Glutaredoxin 4 and a nanobody: a study guide to one designed interface

The surface the binder covers is a mixed patch of the target, built from helices, strands and the loops between them. Greasy and aromatic side chains make up much of it, acidic residues sit among them, and stretches of exposed backbone can take hydrogen bonds. The target is Glutaredoxin 4 from Buchnera aphidicola subsp. Schizaphis graminum, and the binder is a nanobody. Every structure and every binding effect described here is computed, not measured, and whether any of these designs really binds is unknown.

Target sequence: MNVIEKIERQIKDNIILIYMKGTPQSPSCGFSAQAVQALSICGEKFAYVDILENLDIRKELPRYANWPTFPQLWIKGELIGGCSIILEMLENGELKKIISNAVLNSK
Starting binder sequence: QVQLAESGGGLVQPGGSLRLSCSASGGYFIPSAMGWYRQAPGKQRELVASISRVAGGKTNYADSVKGRFTISRDNVEKRVYLEMNNLKPEDTAVYYCNAKRLGVDYWGQGTQVTVSS

Predicted starting complex, target first:
């Protein structure tokens, strides 16, 4: 399976998916740490990919998504944003709303 | 809070060209696709062209504009363009910028394109 097919499977198969440096329990950079903390506050299960353990994805995802940085939050196969967008959406309540709607509409 | 702003419309003679531009603003808004629809008087709004964010920017065109219109995007800005060549009177319409996220469509105010001698 090539890297593009792997990415497309991951974003299709996981309602909420974060690509990050490190893991939710042990983030490897401050941006990933803040993003995953914000996501955890929303109270729904989510998947992750540690791009430091997946260098093929680290290289190809920015081109695929037309988005150059990590972390990247994906919901229902669509890029939502990186750290600053995630934090902004948490502050204004929209992050909880889109996550709750995504989970409810997938049952 | 999402705002789409179109520009580049106007009056042009048959066979002429125009370039439409659309920008999206809203701070935290990243659309999964952007594009152009048009509506002529007495007709339904129809897709003209669209471009996706992912997979290299896949495009889709209405049959009536294939080979004459080209959609493109600015990789740095949340901006999309429509190059319209060999314009015909039947292309006369209000052109609307569109953006999509999580199944929701967002619309601009529209810009008039008139093709007439």
């Amino acid at each position: 399976m090539n890297v593009i097919e792997k990415i497309e499977r991951q974003i299709k198969d996981n309602i909420i998916l974060i690509y990050m440096k490190g893991t939710p329990q042990s983030p490897s950079c401050g941006f990933s740490a803040q993003a995953v903390q914000a996501l955890s506050i929303c109270g729904e299960k989510f998947a992750y990919v540690d791009i430091l353990e997946n260098l093929d994805i680290r290289k190809e995802l920015p081109r695929y998504a037309n988005w150059p940085t990590f972390p990247q939050l994906w919901i229902k196969g669509e890029l939502i944003g990186g750290c600053s967008i995630i934090l902004e959406m948490l502050e204004n309540g929209e992050l909880k709303k889109i996550i709750s709607n995504a989970v409810l509409n997938s049952k | 809070q999402v705002q789409l702003a179109e520009s580049g419309g106007g009056l042009v003679q048959p066979g002429g060209s125009l370039r439409l531009s659309c920008s999206a603003s809203g701070g935290y808004f990243i659309p999964s696709a952007m594009g152009w629809y048009r509506q002529a008087p007495g007709k339904q709004r129809e897709l003209v062209a669209s471009i996706s964010r992912v997979a290299g920017g896949k495009t889709n065109y209405a049959d009536s504009v294939k080979g004459r219109f080209t959609i493109s995007r600015d990789n740095v800005e949340k901006r999309v363009y429509l190059e319209m060549n060999n314009l015909k009177p039947e292309d006369t319409a209000v052109y609307y910028c569109n953006a999509k996220r999580l199944g929701v469509d967002y619309w601009g105010q529209g810009t008039q394109v008139t093709v007439s001698s």

Residues are numbered sequentially along each chain. In the starting model, CDR1 of the binder lies near the target's helical residues I85, M89 and E94, with I30 also reaching W67 in a loop. CDR2 runs along Y64, A65, N66 and W74. In CDR3, L102 sits among I75, E78, I80 and I98. Each variant below is built on the running best, which at first is the starting design.

1. Q: Binder Y28 (CDR1) packs against target M89 and E94, while binder A55 (CDR2) packs on target Y64 and shares a backbone hydrogen bond with it. Is binding gained or reduced with Y28T + A55G? A: Gained, by prediction, and both substitutions are carried forward. T28 now rests on E88 and M89, and G55 keeps the backbone bond to Y64 but loses the packing. A small, polar threonine may suit the acidic edge of this helix better than a large ring, though the pair was tested together.

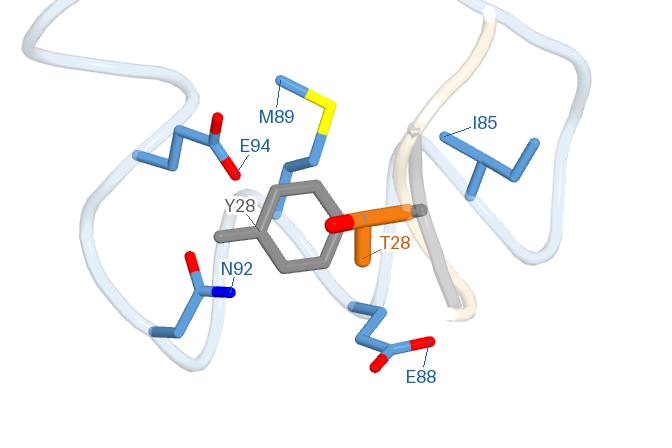
Close-up of Y28T, with the old side chain in gray, the new one in orange and target residues including E88, M89 and E94 in blue. These views use one predicted model apiece and draw its polar contacts as dashes; only those that persist from model to model count as bonds in the text.

2. Q: T28 touches target E88 and M89. L102 (CDR3) packs on I75, E78, I80 and I98, and its backbone hydrogen-bonds to E78. Does T28K + L102F weaken or strengthen binding to the target? A: It weakens it greatly, the model predicts, so the running best stays. K28 gains a salt bridge with E88, yet that does not rescue the variant. F102 keeps its backbone bond but no longer packs on I75, and binder S32 loses its hydrogen bond to E78. Phenylalanine is perhaps too bulky for leucine's place.

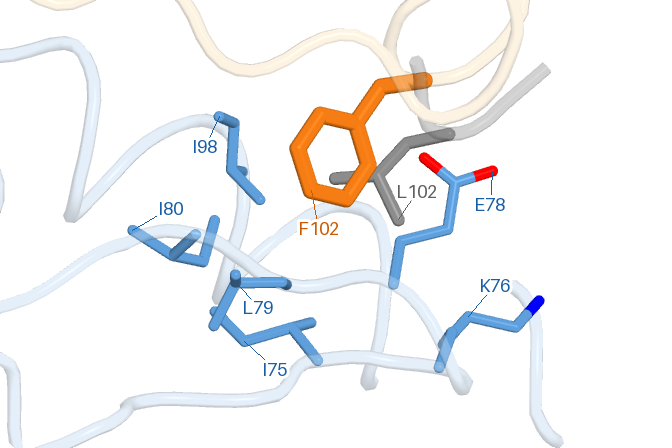
Close-up of L102F beside target residues I75, E78, I80 and I98.

3. Q: G27 (CDR1) makes only slight contact with target E88, and L102 fills the same greasy site as before. Would you please tell me where the G27D + L102W variant stands relative to the running best in terms of binding the target? A: Far behind it, by prediction, and neither substitution is kept. The model gives no dependable placement for D27 or W102, so there are no new contacts to read. Tryptophan is much larger than leucine, and an aspartate near E88 would add like charge; either could contribute.

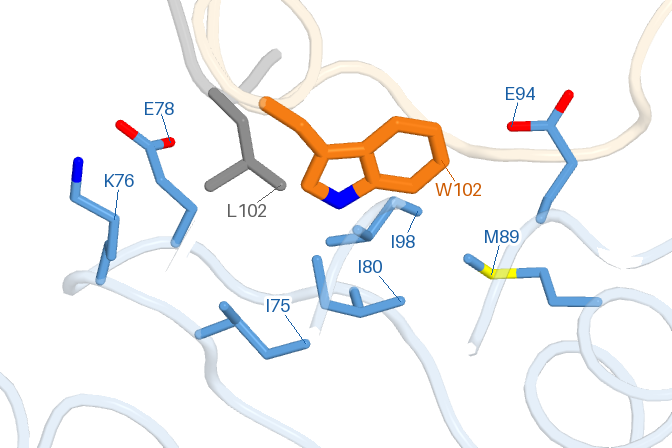
Close-up of L102W, with target residues I75, E78, I80 and I98 among those drawn.

4. Q: V54 (CDR2) packs on target Y64 and W74, and G55 holds a backbone hydrogen bond with Y64. When comparing with the running best, could you kindly tell me if the V54M + G55I version has improved binding to the target? A: No, predicted binding has declined sharply, and the running best is unchanged. M54 keeps Y64 but loses W74, while I55 packs on R63 and the backbone bond to Y64 is gone. Two larger side chains seem to crowd this stretch, though their effects can't be separated.

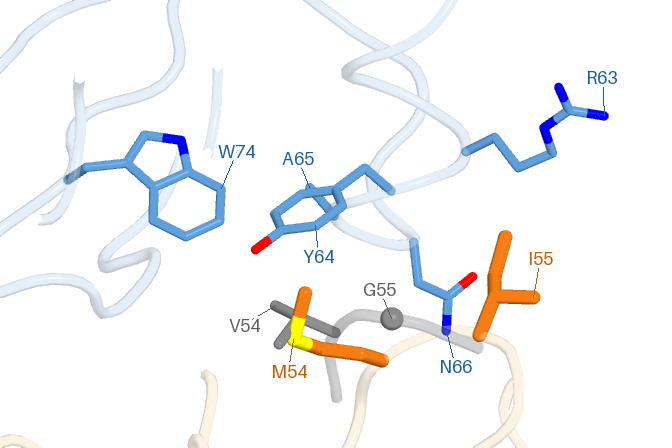
Close-up of V54M and G55I, with target residues R63, Y64, A65, N66 and W74.

5. Q: S32 (CDR1) hydrogen-bonds to target E78 and packs on it, next to L102 in its greasy site. Explain what S32R + L102V does to the binding of the binder. A: It impairs predicted binding severely, so both substitutions are dropped. Neither R32 nor V102 is placed with confidence, and the contacts therefore can't explain the result. One plausible factor is that valine is smaller than leucine and may fill the site less well.

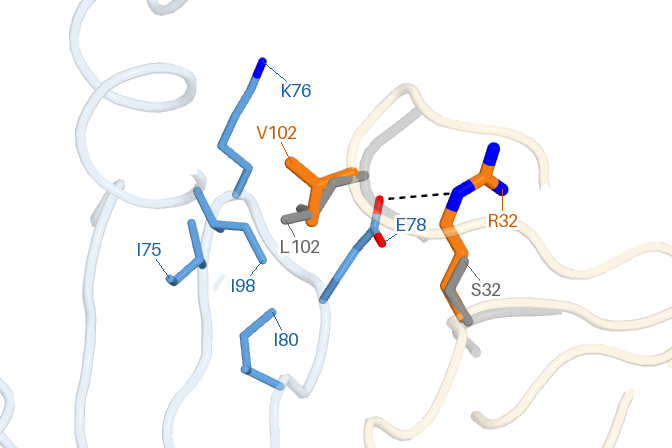
Close-up of S32R and L102V near target residues I75, K76, E78, I80 and I98.

6. Q: V54 packs on target Y64 and W74, and L102 on I75, E78, I80 and I98. If V54P + L102I were made, would binding to the target suffer? A: Yes, the model expects it to suffer greatly, and the running best stands. The positions of P54 and I102 are both uncertain. Isoleucine matches leucine in size and greasiness but branches differently, so shape may matter at 102; proline at 54 could equally be to blame.

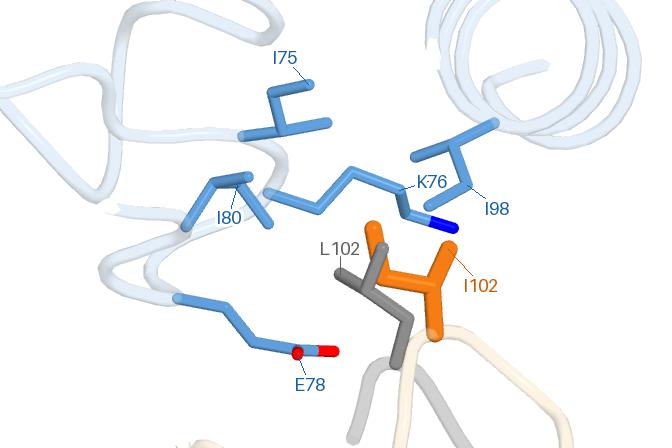
Close-up of L102I, with target residues I75, K76, E78, I80 and I98.

7. Q: V54 still packs on target Y64 and W74, whereas its neighbor G56 (CDR2) has no lasting contact with the target. Is binding gained or reduced with V54A + G56F? A: Gained, by prediction, and both substitutions join the running best. A54 keeps both of its partners despite being smaller. F56 packs on I4, R63 and Y64 and adds a backbone hydrogen bond with Y64. Binder R53 also reaches L79, while T28 lets go of M89. The new aromatic surface is a likely source of the gain, though the test doesn't isolate it.

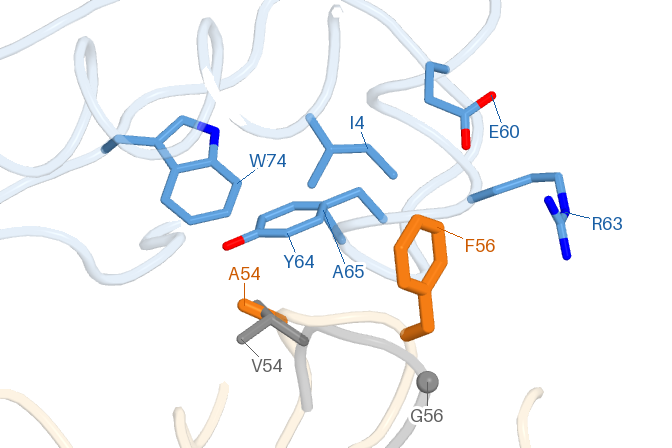
Close-up of V54A and G56F, with target residues I4, R63, Y64 and W74 among those drawn.

8. Q: F56 packs on target I4, R63 and Y64, and R101 (CDR3) forms a salt bridge with target E94. Does F56R + R101I weaken or strengthen binding to the target? A: It weakens it greatly in the model, and the running best is kept. Neither new side chain has a trustworthy position. The swap puts a positive charge near R63 and removes the one facing E94, which would be unfavorable on charge grounds.

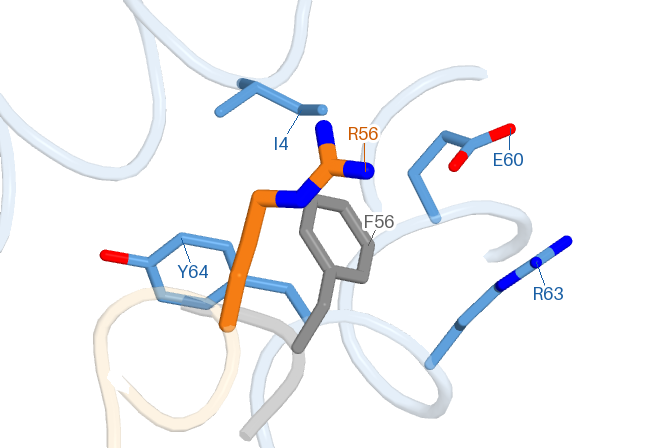
Close-up of F56R beside target residues I4, E60, R63 and Y64.

9. Q: I30 (CDR1) packs on target W67 and I85, and R101 pairs with E94. Would you please tell me where the I30T + R101K variant stands relative to the running best in terms of binding the target? A: Behind it, by prediction, so neither substitution is adopted. T30 only grazes its greasy neighbors, and K101 loses E94 and sits loosely by E78, although T28 regains M89. Threonine is smaller and more polar than isoleucine, which probably costs packing here.

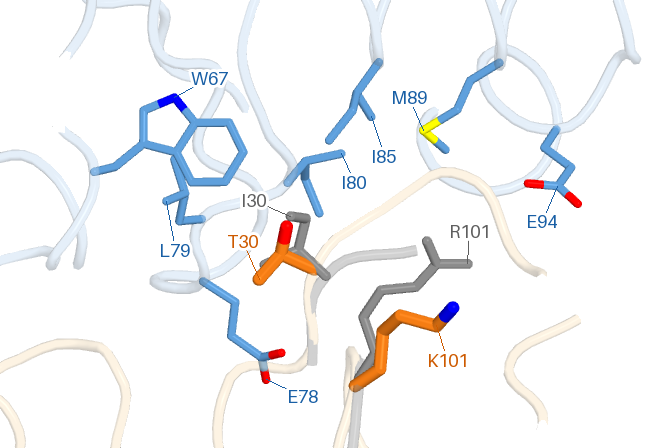
Close-up of I30T and R101K, with target residues W67, I85, E78 and E94 among those drawn.

10. Q: T28 now packs on target E88 alone, and I30 on W67 and I85. When comparing with the running best, could you kindly tell me if the T28N + I30F version has improved binding to the target? A: No, predicted binding has declined sharply, and the running best remains. N28 still touches E88, but F30 keeps W67 and loses I85. The larger ring may fit less well than isoleucine, though N28 could share the blame.

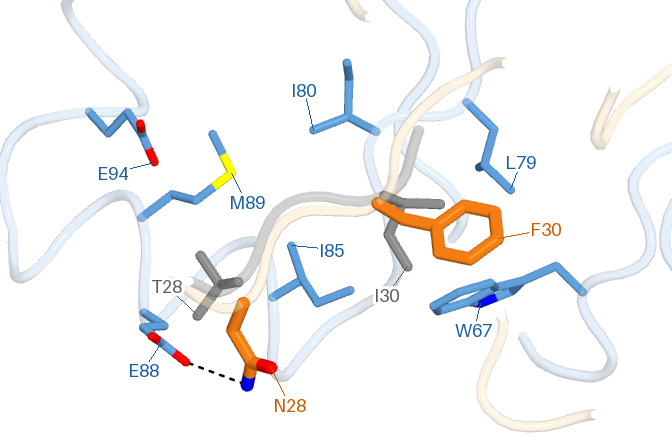
Close-up of T28N and I30F, with target residues W67, I85 and E88 among those drawn.

11. Q: A54 packs on target Y64 and W74, and L102 holds its usual place by I75, E78, I80 and I98. Explain what A54V + L102F does to the binding of the binder. A: It impairs predicted binding severely, and both substitutions are rejected. V54 exchanges Y64 for A65. F102 again misses I75, S32 again loses its bond to E78, and R53 leaves L79. Phenylalanine's bulk is a reasonable suspect, but valine's part is unresolved.

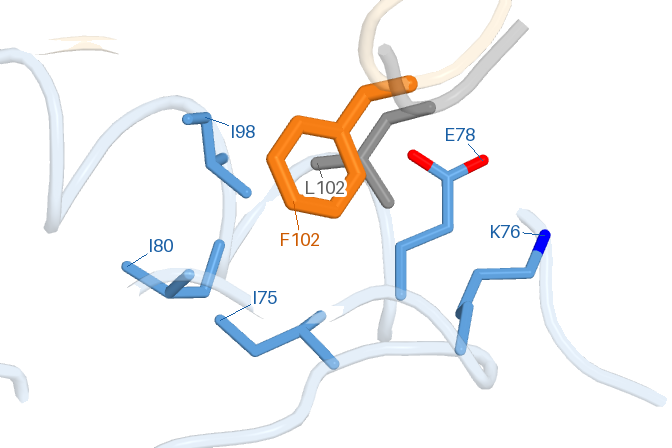
Close-up of L102F with target residues I75, K76, E78, I80 and I98.

12. Q: F56 packs on target I4, R63 and Y64, while G103 (CDR3) lies loosely near E78. If F56R + G103S were made, would binding to the target suffer? A: Yes, it is expected to suffer, and the running best holds. R56 keeps the backbone bond to Y64 and gains a salt bridge with E60, but it also sits near the like charge of R63. S103 has no steady contact. The new salt bridge apparently doesn't repay the lost aromatic packing.

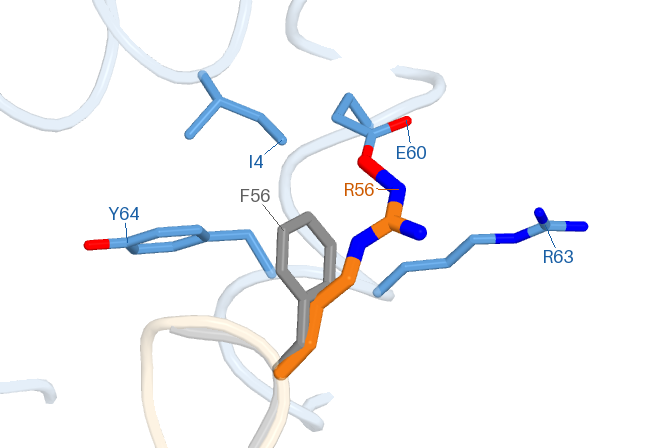
Close-up of F56R with target residues I4, E60, R63 and Y64.

13. Q: The side chain of R53 (CDR2) hydrogen-bonds to the backbone of target N66 and packs on L79, and A54 packs on Y64 and W74. Is binding gained or reduced with R53N + A54P? A: Reduced greatly, by prediction, so the running best stays. N53 bonds to the backbone of A65 instead, I30 picks up L79, and P54 keeps both aromatic partners. These contacts don't account for so large a drop.

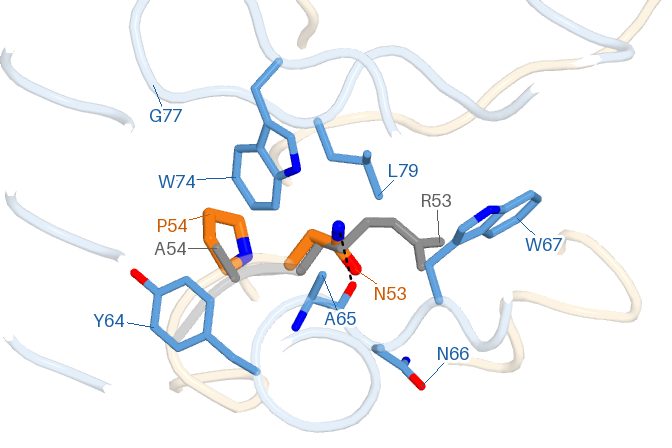
Close-up of R53N and A54P, with target residues Y64, A65, N66, W74 and L79 among those drawn.

14. Q: G55 shares a backbone hydrogen bond with target Y64, and R101 bridges to E94. Does G55A + R101H weaken or strengthen binding to the target? A: It weakens it, the model predicts, and neither substitution is retained. A55 keeps the bond and adds packing on Y64, whereas H101 loses E94 and only brushes E78 and I80. Losing the charge pair is the likelier cost.

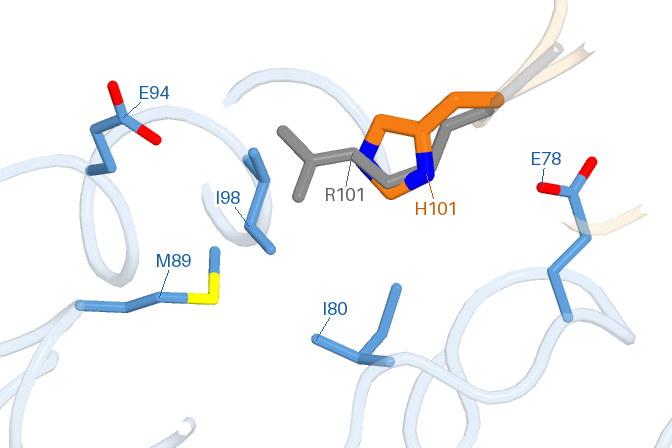
Close-up of R101H, with target residues E78, I80 and E94 among those drawn.

15. Q: R53 bonds to the backbone of target N66 and packs on L79, and G55 has its backbone bond with Y64. Would you please tell me where the R53Q + G55A variant stands relative to the running best in terms of binding the target? A: Ahead of it, by prediction, and both substitutions are carried forward. Q53's side chain bonds to the backbone of A65 and N66, and its own backbone bonds to N66. A55 adds packing on Y64, and I30 takes up L79. Neutral, polar glutamine seems well suited to this exposed backbone.

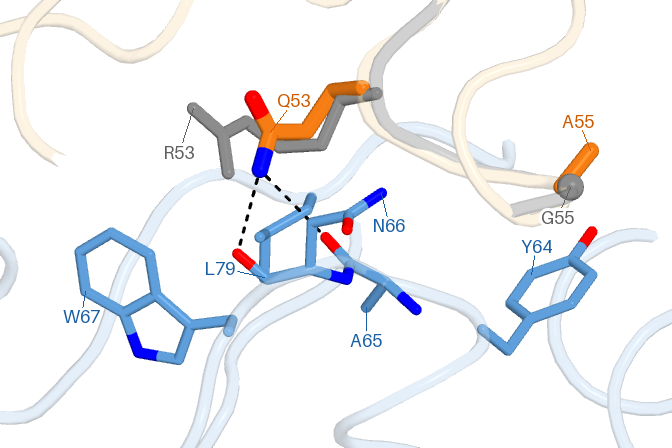
Close-up of R53Q and G55A with target residues Y64, A65, N66, W67 and L79.

16. Q: A55 packs on target Y64 and shares a backbone bond with it, and R101 pairs with E94. When comparing with the running best, could you kindly tell me if the A55W + R101N version has improved binding to the target? A: No, predicted binding has declined sharply, and the running best is unchanged. W55 keeps Y64 and reaches E8, but Q53 loses its backbone bond to N66, and N101 gives up E94. Tryptophan's bulk may disturb its neighbors.

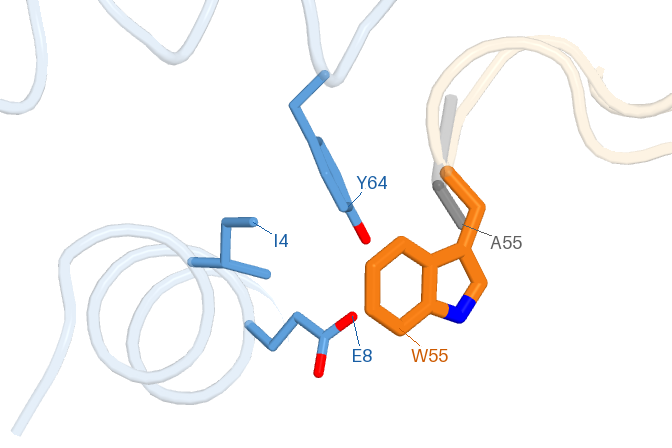
Close-up of A55W with target residues I4, E8 and Y64.

17. Q: I30 packs on target W67, L79 and I85, and R101 keeps its salt bridge with E94. Explain what I30V + R101Q does to the binding of the binder. A: It leaves predicted binding about the same, so the running best stays as it is. V30 packs on W67 and I80 and gains a backbone hydrogen bond with I80, while Q53 reaches L79. Q101 loses E94. Valine is still greasy, and its new contacts may offset the lost charge pair.

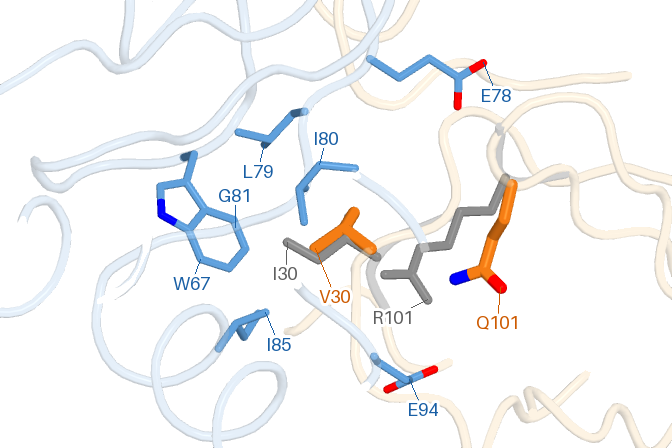
Close-up of I30V and R101Q, with target residues W67, I80, I85 and E94 among those drawn.

18. Q: T28 packs on target E88 and M89, and G57 (CDR2) makes slight contact with N66. If T28S + G57R were made, would binding to the target suffer? A: Yes, the model expects it to suffer greatly, and neither substitution is kept. Neither S28 nor R57 is placed confidently, so the contacts leave the cause open. Arginine is far larger than glycine, which may matter in this close-fitting loop.

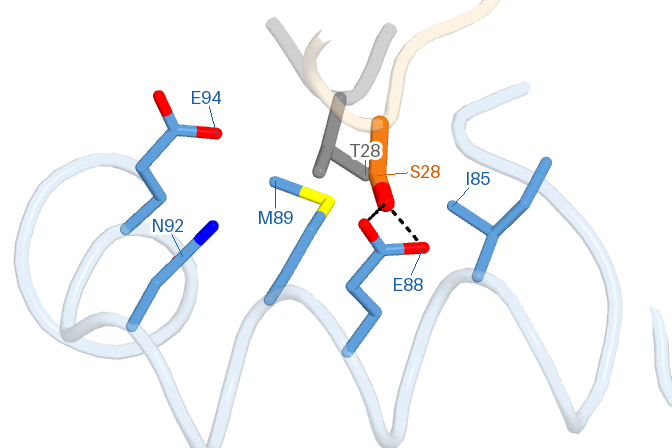
Close-up of T28S, with target residues I85, E88, M89 and E94 among those drawn.

The overall best is therefore the variant from question 15, predicted to bind far better than the starting design. It differs from the start by Y28T, R53Q, V54A and G56F; position 55 is alanine again, after a spell as glycine.

Final binder sequence: QVQLAESGGGLVQPGGSLRLSCSASGGTFIPSAMGWYRQAPGKQRELVASISQAAFGKTNYADSVKGRFTISRDNVEKRVYLEMNNLKPEDTAVYYCNAKRLGVDYWGQGTQVTVSS

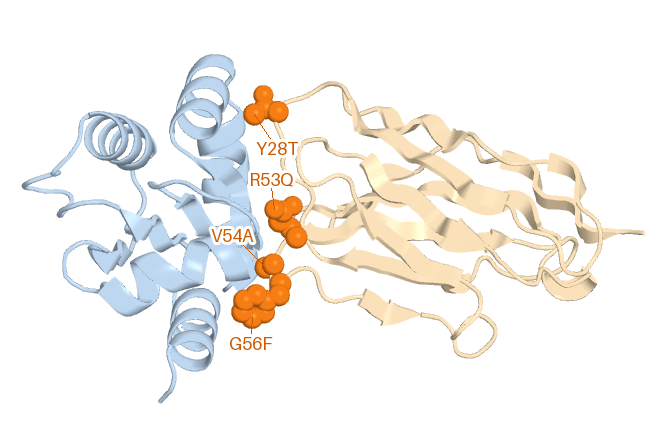
The whole final complex, target in pale blue and binder in pale orange, with the side chains that differ from the start as orange spheres.

What does this target want from a binder? The predictions favor leucine at 102, set among I75, E78, I80 and I98: phenylalanine, tryptophan, valine and isoleucine all accompany large losses, though always with a second substitution. At 30 they favor a greasy, branched side chain, with valine about as good as isoleucine in its one pairing, and threonine and phenylalanine worse in theirs. CDR2 appears to want small residues at 54 and 55 against Y64 and W74, an aromatic ring at 56, and glutamine at 53 for the backbone of A65 and N66. Arginine at 56 does poorly in both pairings. Threonine is the best residue seen at 28, but its rivals were never tested alone. Arginine at 101 offers a charge partner for E94, yet the glutamine variant suggests the loss can be offset. Overall, the predictions advise against bulk at 54, 55 and 102, and against trading greasy packing for charge at 56.